# Editing a minibinder against molybdopterin synthase sulfur carrier subunit

The target is the molybdopterin synthase sulfur carrier subunit from Nocardioides.

Target sequence: MNETEVIRVRYWAAARSAAGVAEETVAVPGPVSLTALREELLARHPDGRLGDVVKVCSVLVGDRPVSSGDPAEVVVRPGETVEFLPPFAGG

Starting binder sequence: SKGLRAYYEANRPIMPAILELLNNGEPKSKEGEKMVSGYSKEELKELKEFIEELKQELKEEDQ

This is the structural model for those sequences.
């Protein structure tokens, strides 16, 4: 059951291996930056592998690819899904 | 989703080379060989599983 106060996070390939799970949810009080979301995920996975992998991942927020802009300016809203995907073209 | 489909299509040229290496033990072309040479066998297996899973998810979305 999805709640409107959560962000769904999906991990693929190396990101899934680093996280140890295929997906998880993050309860949020409202919109958060992608930077803040990544900090929370890294806190949940303290061995450091996830941090190294997500730095090079291709990222989707909803259906929107995250461009080369500042991740602090990327907003993720409750109810959205963030996906961490292999960076085939430029890792 | 439309985002995953766009990601899949943008990366489509790499995926056959990975499958050729894993299925046949070697790429069929010099371009394919170059594309996969930087990955370990474990990484290629992980990427193959990813490709198969992504294709299945997109197929289910299409109905």
């Amino acid at each position: 059951m999805n709640e409107t106060e959560v962000i769904r996070v999906r991990y693929w390939a190396a990101a899934r291996s680093a996280a140890g799970v295929a997906e998880e949810t993050v309860a949020v009080p409202g919109p958060v930056s992608l930077t803040a979301l990544r900090e929370e995920l890294l806190a949940r996975h303290p061995d450091g592998r996830l941090g190294d992998v997500v730095k090079v991942c291709s990222v989707l927020v909803g259906d929107r690819p995250v461009s080369s802009g500042d991740p602090a300016e990327v907003v993720v809203r409750p109810g959205e899904t963030v996906e961490f995907l292999p960076p085939f073209a430029g890792g | 989703s439309k985002g995953l489909r766009a990601y899949y299509e943008a990366n489509r040229p790499i995926m056959p080379a990975i499958l050729e290496l894993l299925n046949n033990g070697e790429p069929k072309s010099k371009e394919g060989e170059k594309m996969v040479s930087g990955y370990s066998k474990e990484e290629l297996k992980e990427l193959k599983e990813f490709i198969e899973e992504l294709k299945q998810e997109l197929k289910e979305e299409d109905q």

All structures and outcomes here are computed predictions, and none has been tested experimentally.

## p.Ile18Val/p.Glu46Lys/p.Phe50Arg

This mutant is a far poorer predicted binder than its parent, the starting design. In the parent, binder Phe50 sits against target Trp12, Ala13, Leu85, Pro86 and Phe88, while binder Glu46 hydrogen-bonds to target Ser17. Putting a charged arginine into that hydrophobic patch is probably costly, but the mutant cannot be placed reliably, so its contacts are unknown.

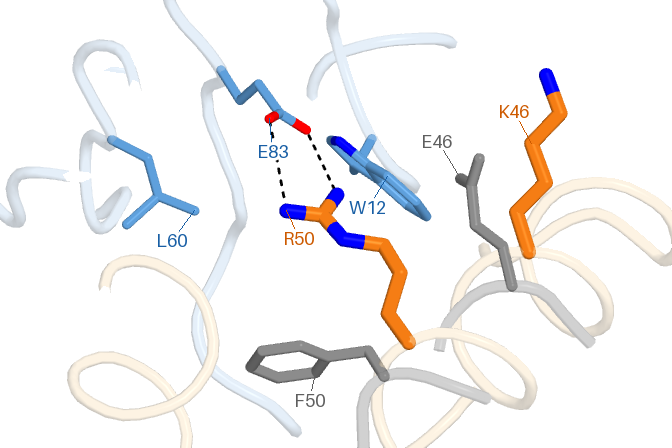
Binder p.Phe50Arg/p.Glu46Lys near target Trp12, Leu60 and Glu83, with the parent overlaid on the new pose, old side chains in gray, new ones in orange and target residues in blue. Only one of the repeated predictions is pictured each time, with dashes for its possible hydrogen bonds; the discussion ignores those that don't recur across predictions.

## p.Ile14Phe/p.Glu46Val/p.Glu53Thr

These edits are predicted to be severely damaging. They remove the binder glutamates that hydrogen-bond to target Ser17 and form a salt bridge with target Arg16, and they enlarge a side chain touching target Phe88. No dependable binding arrangement emerges, and any of these changes could be responsible.

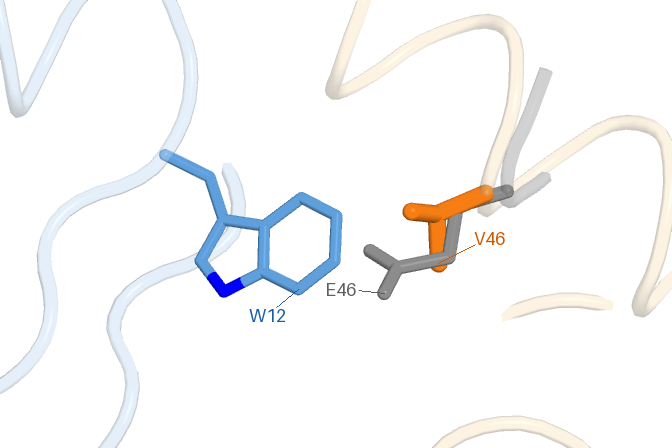
Binder p.Glu46Val near target Trp12, with the parent overlaid on the new pose.

## p.Met15Ile/p.Pro16Thr/p.Glu57Ile

This combination is predicted to be advantageous and becomes the parent. On the binder's first helix, Ile15 rests against target Phe88, which methionine only grazes. Binder position 16 makes no lasting contact either way, though replacing proline may steady the helix. Binder Ile57 gives up a salt bridge to target Arg10 and only brushes target Trp12, so that bridge appears dispensable in this combination.

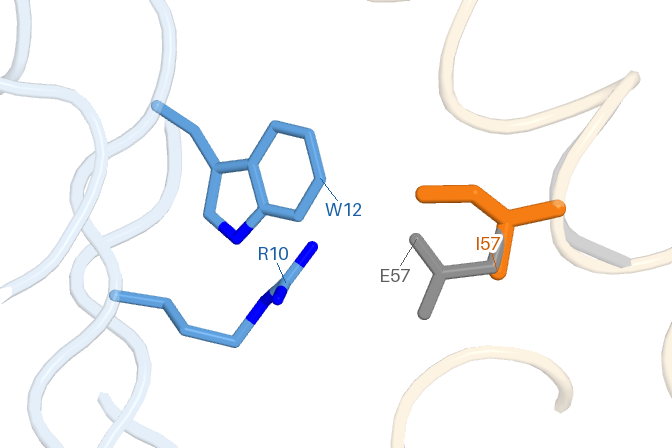
Binder p.Glu57Ile beside target Arg10 and Trp12.

## p.Leu22Met/p.Glu26Lys

The mutant is a better predicted binder, and both edits carry forward. Binder position 22, in the first helix, and position 26, in a loop, have no consistent target contact before or after, so the contacts do not explain the gain.

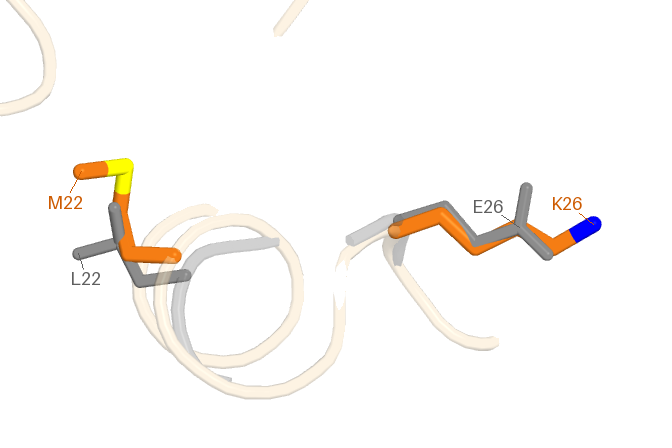
Binder p.Leu22Met/p.Glu26Lys, with no target residue close enough to draw.

## p.Asn11Leu/p.Ile14Val/p.Glu53Leu

Together these are predicted to be very damaging. Binder positions 11 and 14 still touch target Phe88, and binder Leu53 still meets target Trp12, but the salt bridge to target Arg16 is gone. That lost charge pair is a plausible cause, although it is not tested alone.

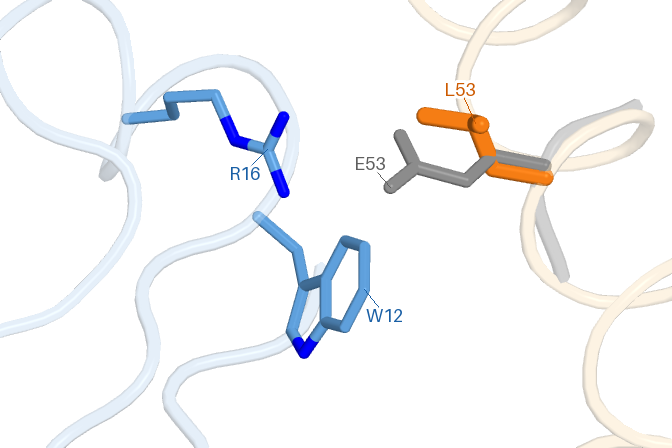
Binder p.Glu53Leu beside target Trp12 and Arg16.

## p.Gly3His/p.Tyr39Met

The result is a much poorer predicted binder. Binder His3 reaches target Leu60, Asp63, Arg64 and Pro65, but neighboring binder Lys2 loses its packing and backbone hydrogen bond with target Asp63. A side chain in place of glycine may disturb how the helix tip sits against this loop. Binder position 39 also loses its light touch on target Phe88.

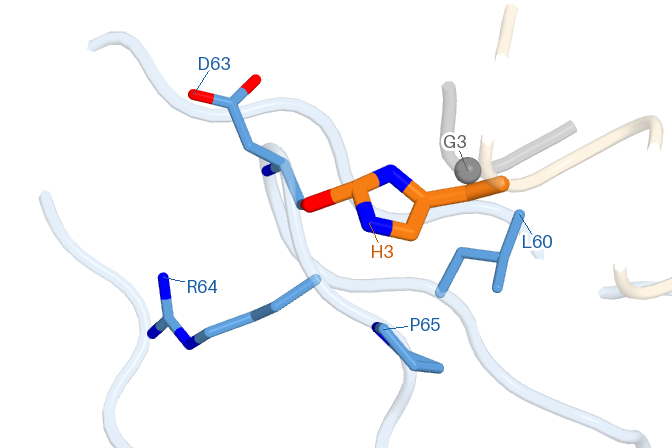
Binder p.Gly3His with target Leu60, Asp63, Arg64 and Pro65.

## p.Tyr7Ala/p.Ile14Ala/p.Tyr39Phe

This set is predicted to be highly damaging. Binder Tyr7 lies against target Ser58, Leu85 and Phe88 and hydrogen-bonds to the backbone of target Pro86, whereas alanine scarcely reaches target Leu85. Binder Phe39 gains contact with target Phe88, Ala89 and Gly90, apparently too little to compensate.

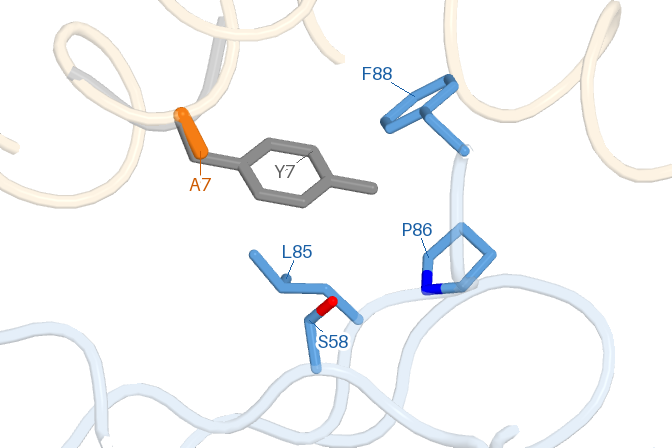
Binder p.Tyr7Ala with target Ser58, Leu85, Pro86 and Phe88.

## p.Leu4Asn/p.Ile15Leu/p.Phe50Asp

A far poorer predicted binder results, with no trustworthy placement on the target. In the parent, binder Leu4 covers target Leu60 and Leu85, and binder Phe50 covers the adjoining hydrophobic patch. Small polar replacements probably suit neither surface.

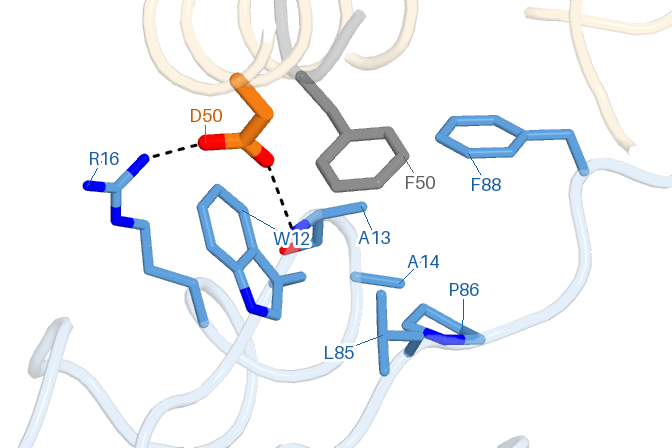
Binder p.Phe50Asp with target residues including Trp12, Ala13, Leu85 and Phe88.

## p.Ile18Trp/p.Tyr39Ile/p.Ile57Leu

These edits are predicted to be strongly damaging. Binder Ile57 lies against target Trp12 in the current parent, and leucine only skims it. Binder Trp18 keeps contact with target Phe88, while binder Ile39 has none that persists. Such modest contact changes do not clearly explain so large a drop.

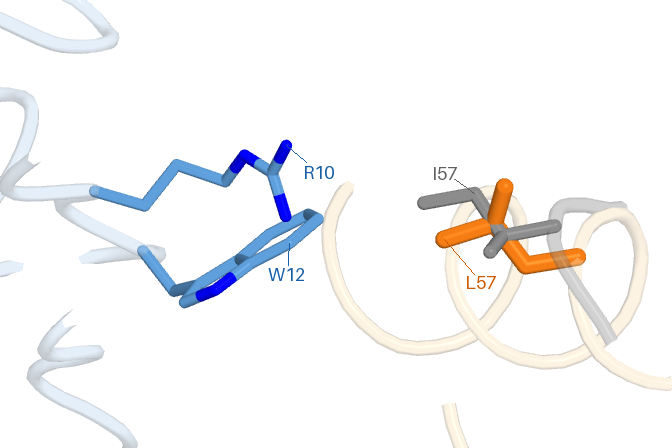
Binder p.Ile57Leu beside target Arg10 and Trp12.

## p.Ile18Val/p.Glu46Asp/p.Phe50Trp

Compared with the parent, this is a much poorer predicted binder. Binder Trp50 keeps the same partners as phenylalanine, but binder Val18 loses target Phe88. Binder Asp46 loses glutamate's hydrogen bonds to target Ser17 and the target Ala14 backbone. The shorter side chains may simply lack reach, though tryptophan's bulk could also contribute.

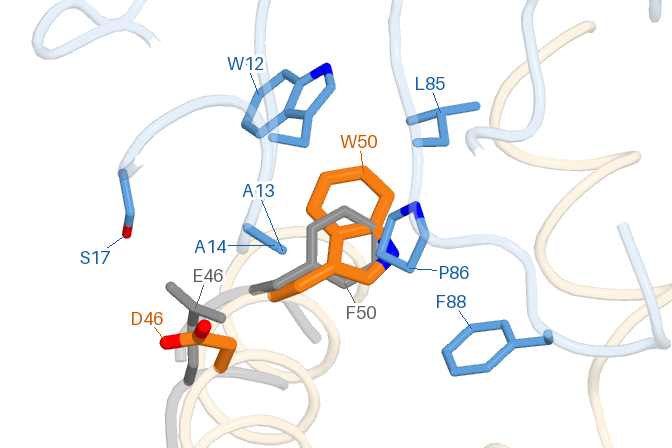
Binder p.Phe50Trp/p.Glu46Asp with target residues including Trp12, Ala14, Ser17 and Phe88.

## p.Ser1Arg/p.Gly3Ala/p.Leu47Tyr

The combination is predicted to be very damaging. Binder Arg1 comes close to target Arg10, where the positive charges may repel. Binder Ala3 touches target Leu60 and Asp63 but lacks glycine's backbone hydrogen bond. Binder Tyr47 retains leucine's contacts with target Pro86 and Phe88 and adds target Ala13, leaving its own effect unclear.

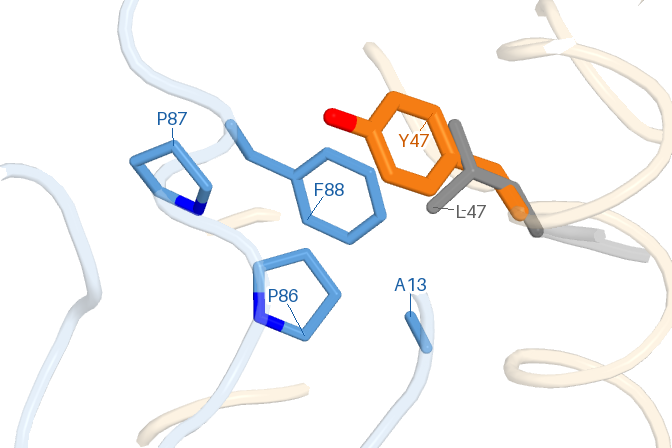
Binder p.Leu47Tyr with target Ala13, Pro86, Pro87 and Phe88.

## p.Gly3Trp/p.Tyr7Trp

This pair gives a far poorer predicted binder. Binder Trp7 keeps hydrophobic contacts but loses target Ser58 and the hydrogen bond to target Pro86, suggesting that tyrosine's hydroxyl matters. With tryptophan at binder position 3, as with histidine, binder Lys2 no longer hydrogen-bonds to target Asp63.

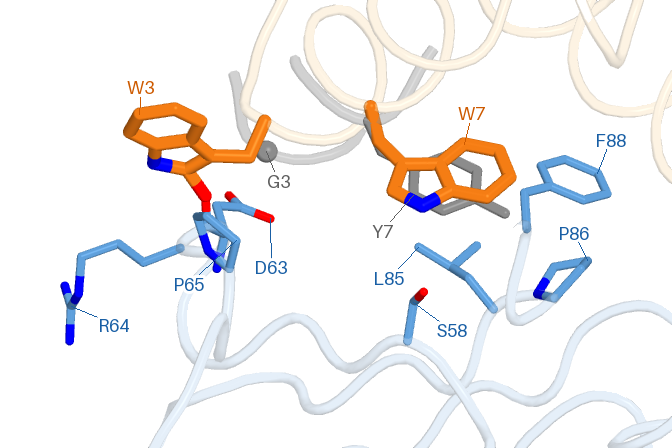
Binder p.Tyr7Trp/p.Gly3Trp with target residues including Ser58, Asp63, Pro86 and Phe88.

## p.Ala10Lys/p.Lys45Ile/p.Lys55Glu

These edits are predicted to be advantageous, and all pass into the parent. Binder Lys10 just reaches target Gly91, binder positions 45 and 55 stay out of steady contact, and binder Lys2 stops leaning on target Asp63. The contacts explain little, so the benefit may lie within the binder itself.

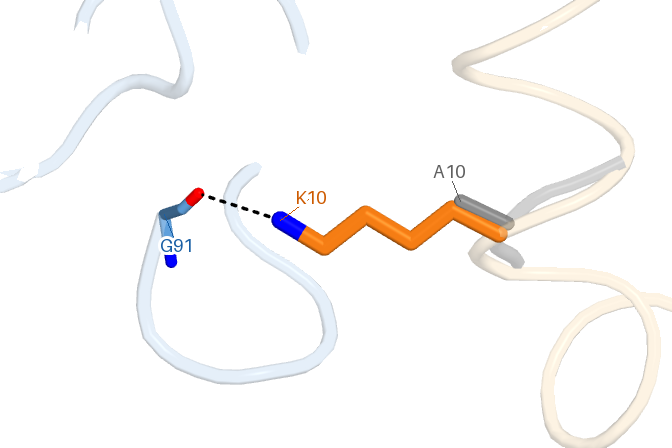
Binder p.Ala10Lys near target Gly91.

## p.Leu4Phe/p.Phe50Asn

The mutant is a much poorer predicted binder. Binder Asn50 trades broad aromatic packing for a hydrogen bond to the target Ala13 backbone, probably leaving the hydrophobic patch poorly covered. Binder Phe4 adds contact with target Trp12, while binder Gly3 loses its hydrogen bond to target Asp63.

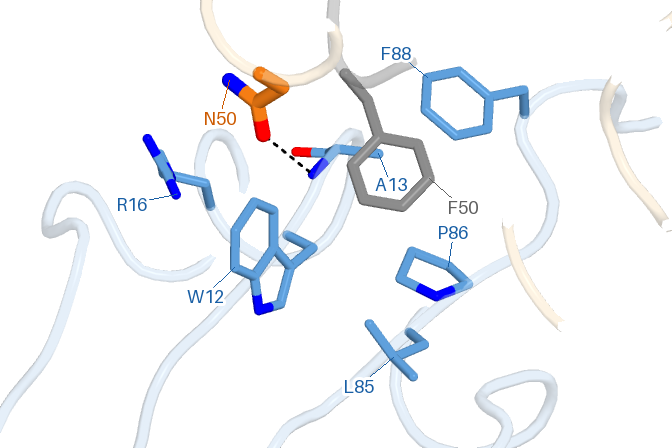
Binder p.Phe50Asn with target residues including Trp12, Ala13, Leu85 and Phe88.

## p.Ile14Val/p.Phe50Glu/p.Ile57Val

This set is predicted to be severely damaging. Binder Glu50 hydrogen-bonds to the target Ala13 backbone and touches target Arg16, but the ring's hydrophobic contacts disappear. Binder Val57 also loses target Trp12. New hydrogen bonds from binder Asn11 and Tyr39 to the target's tail seem unable to offset the lost packing.

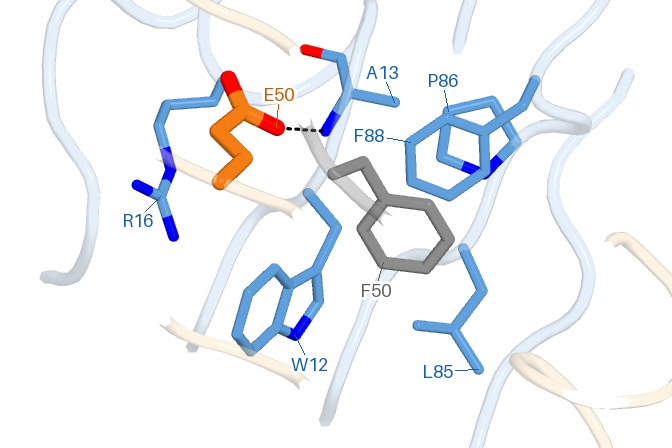
Binder p.Phe50Glu with target residues including Trp12, Ala13, Arg16 and Phe88.

## p.Ser1Arg/p.Asn11Tyr

These edits yield a far poorer predicted binder. Binder Ser1 hydrogen-bonds to target Asp63 in this parent, while arginine makes only glancing contact. Binder Tyr11 keeps target Phe88 and adds target Ala89. Either the lost bond or the added bulk could be at fault.

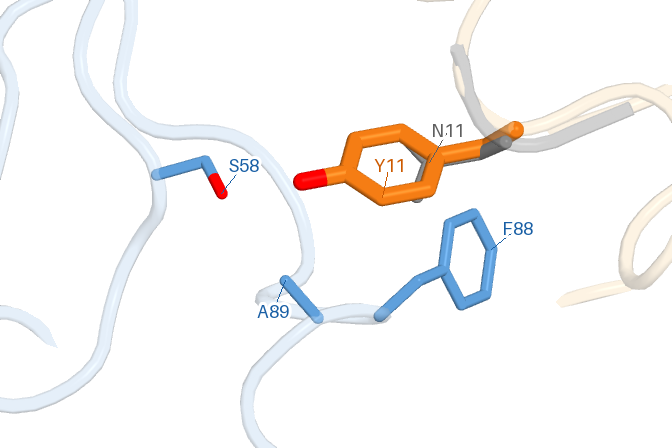
Binder p.Asn11Tyr with target Ser58, Phe88 and Ala89.

## p.Lys10Glu/p.Ile15Met/p.Glu49Asp

The edits are predicted to be tolerated, with essentially no change, so the parent stays. Binder Met15 contacts target Phe88 as isoleucine does, binder Glu10 loses a faint touch on target Gly91, and binder position 49 remains out of contact. This cautions against crediting binder Ile15 or Lys10 alone for the earlier gains.

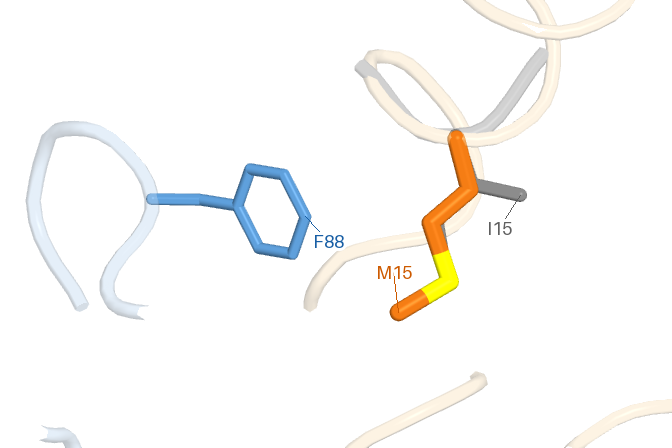
Binder p.Ile15Met beside target Phe88.

## p.Tyr39Trp/p.Glu46Lys

This pair is predicted to be highly damaging. Binder Lys46 still hydrogen-bonds to target Ser17 but loses target Ala13 and Ala14, including the backbone hydrogen bond. Glutamate can accept a bond from a backbone NH and lysine's side chain cannot, which may explain the drop. Closer contact between binder Trp39 and target Phe88 does not rescue the mutant.

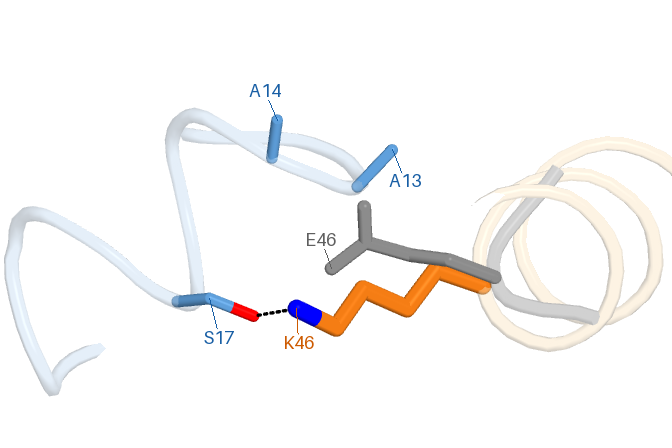
Binder p.Glu46Lys with target Ala13, Ala14 and Ser17.

## p.Gly3Gln/p.Glu46Phe/p.Glu53Lys

This mutant is a much poorer predicted binder, and its position on the target is uncertain. Binder Phe46 cannot make glutamate's side-chain hydrogen bonds, and binder Lys53 reverses the charge that pairs with target Arg16. Both are plausible causes, as is losing binder Gly3.

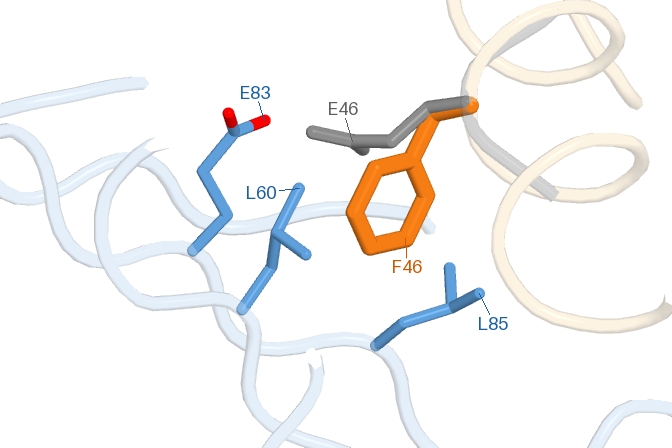
Binder p.Glu46Phe near target Leu60, Glu83 and Leu85, with the parent overlaid on the new pose.

## The edits carried forward

The best design combines p.Met15Ile/p.Pro16Thr/p.Glu57Ile, p.Leu22Met/p.Glu26Lys and p.Ala10Lys/p.Lys45Ile/p.Lys55Glu. It is a far better predicted binder than the start, with a confidently modelled interface.

Final binder sequence: SKGLRAYYEKNRPIITAILELMNNGKPKSKEGEKMVSGYSKEELIELKEFIEELEQILKEEDQ

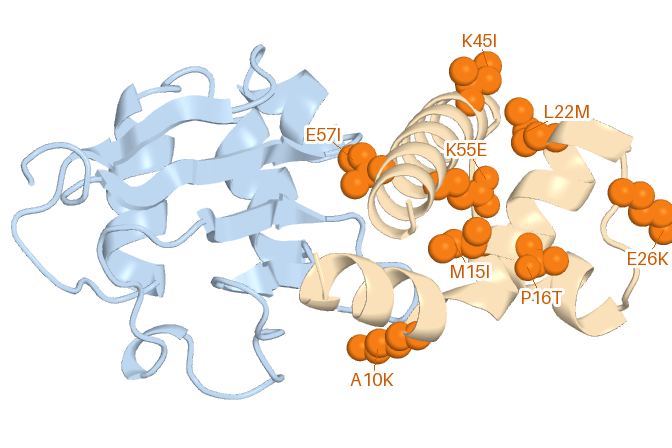
The final complex, with the target in pale blue, the binder in pale orange and side chains that differ from the start as orange spheres.

## What this target wants from a binder

The predictions favor hydrophobic cover over target Trp12, Leu60, Leu85, Pro86 and Phe88. The binder supplies it through aromatic Phe50 and Tyr7, supported by aliphatic Leu4, Ile14, Ile18, Leu47 and Ile57, with isoleucine or methionine at position 15.

Around that patch, they favor polar groups of suitable reach. Binder Glu46 bonds to target Ala14 and Ser17, binder Glu53 pairs with target Arg16, and binder Tyr7 bonds to the target Pro86 backbone. The binder's small Ser1 and Gly3 sit against target Asp63.

Because every mutant combines edits, advice on single positions is inferred. The predictions argue against polar or charged residues at binder position 50, replacing either interface glutamate, enlarging position 1 or 3, and adding bulk at the expense of an existing hydrogen bond. They favor keeping the central contacts intact while varying the rim and positions outside the interface.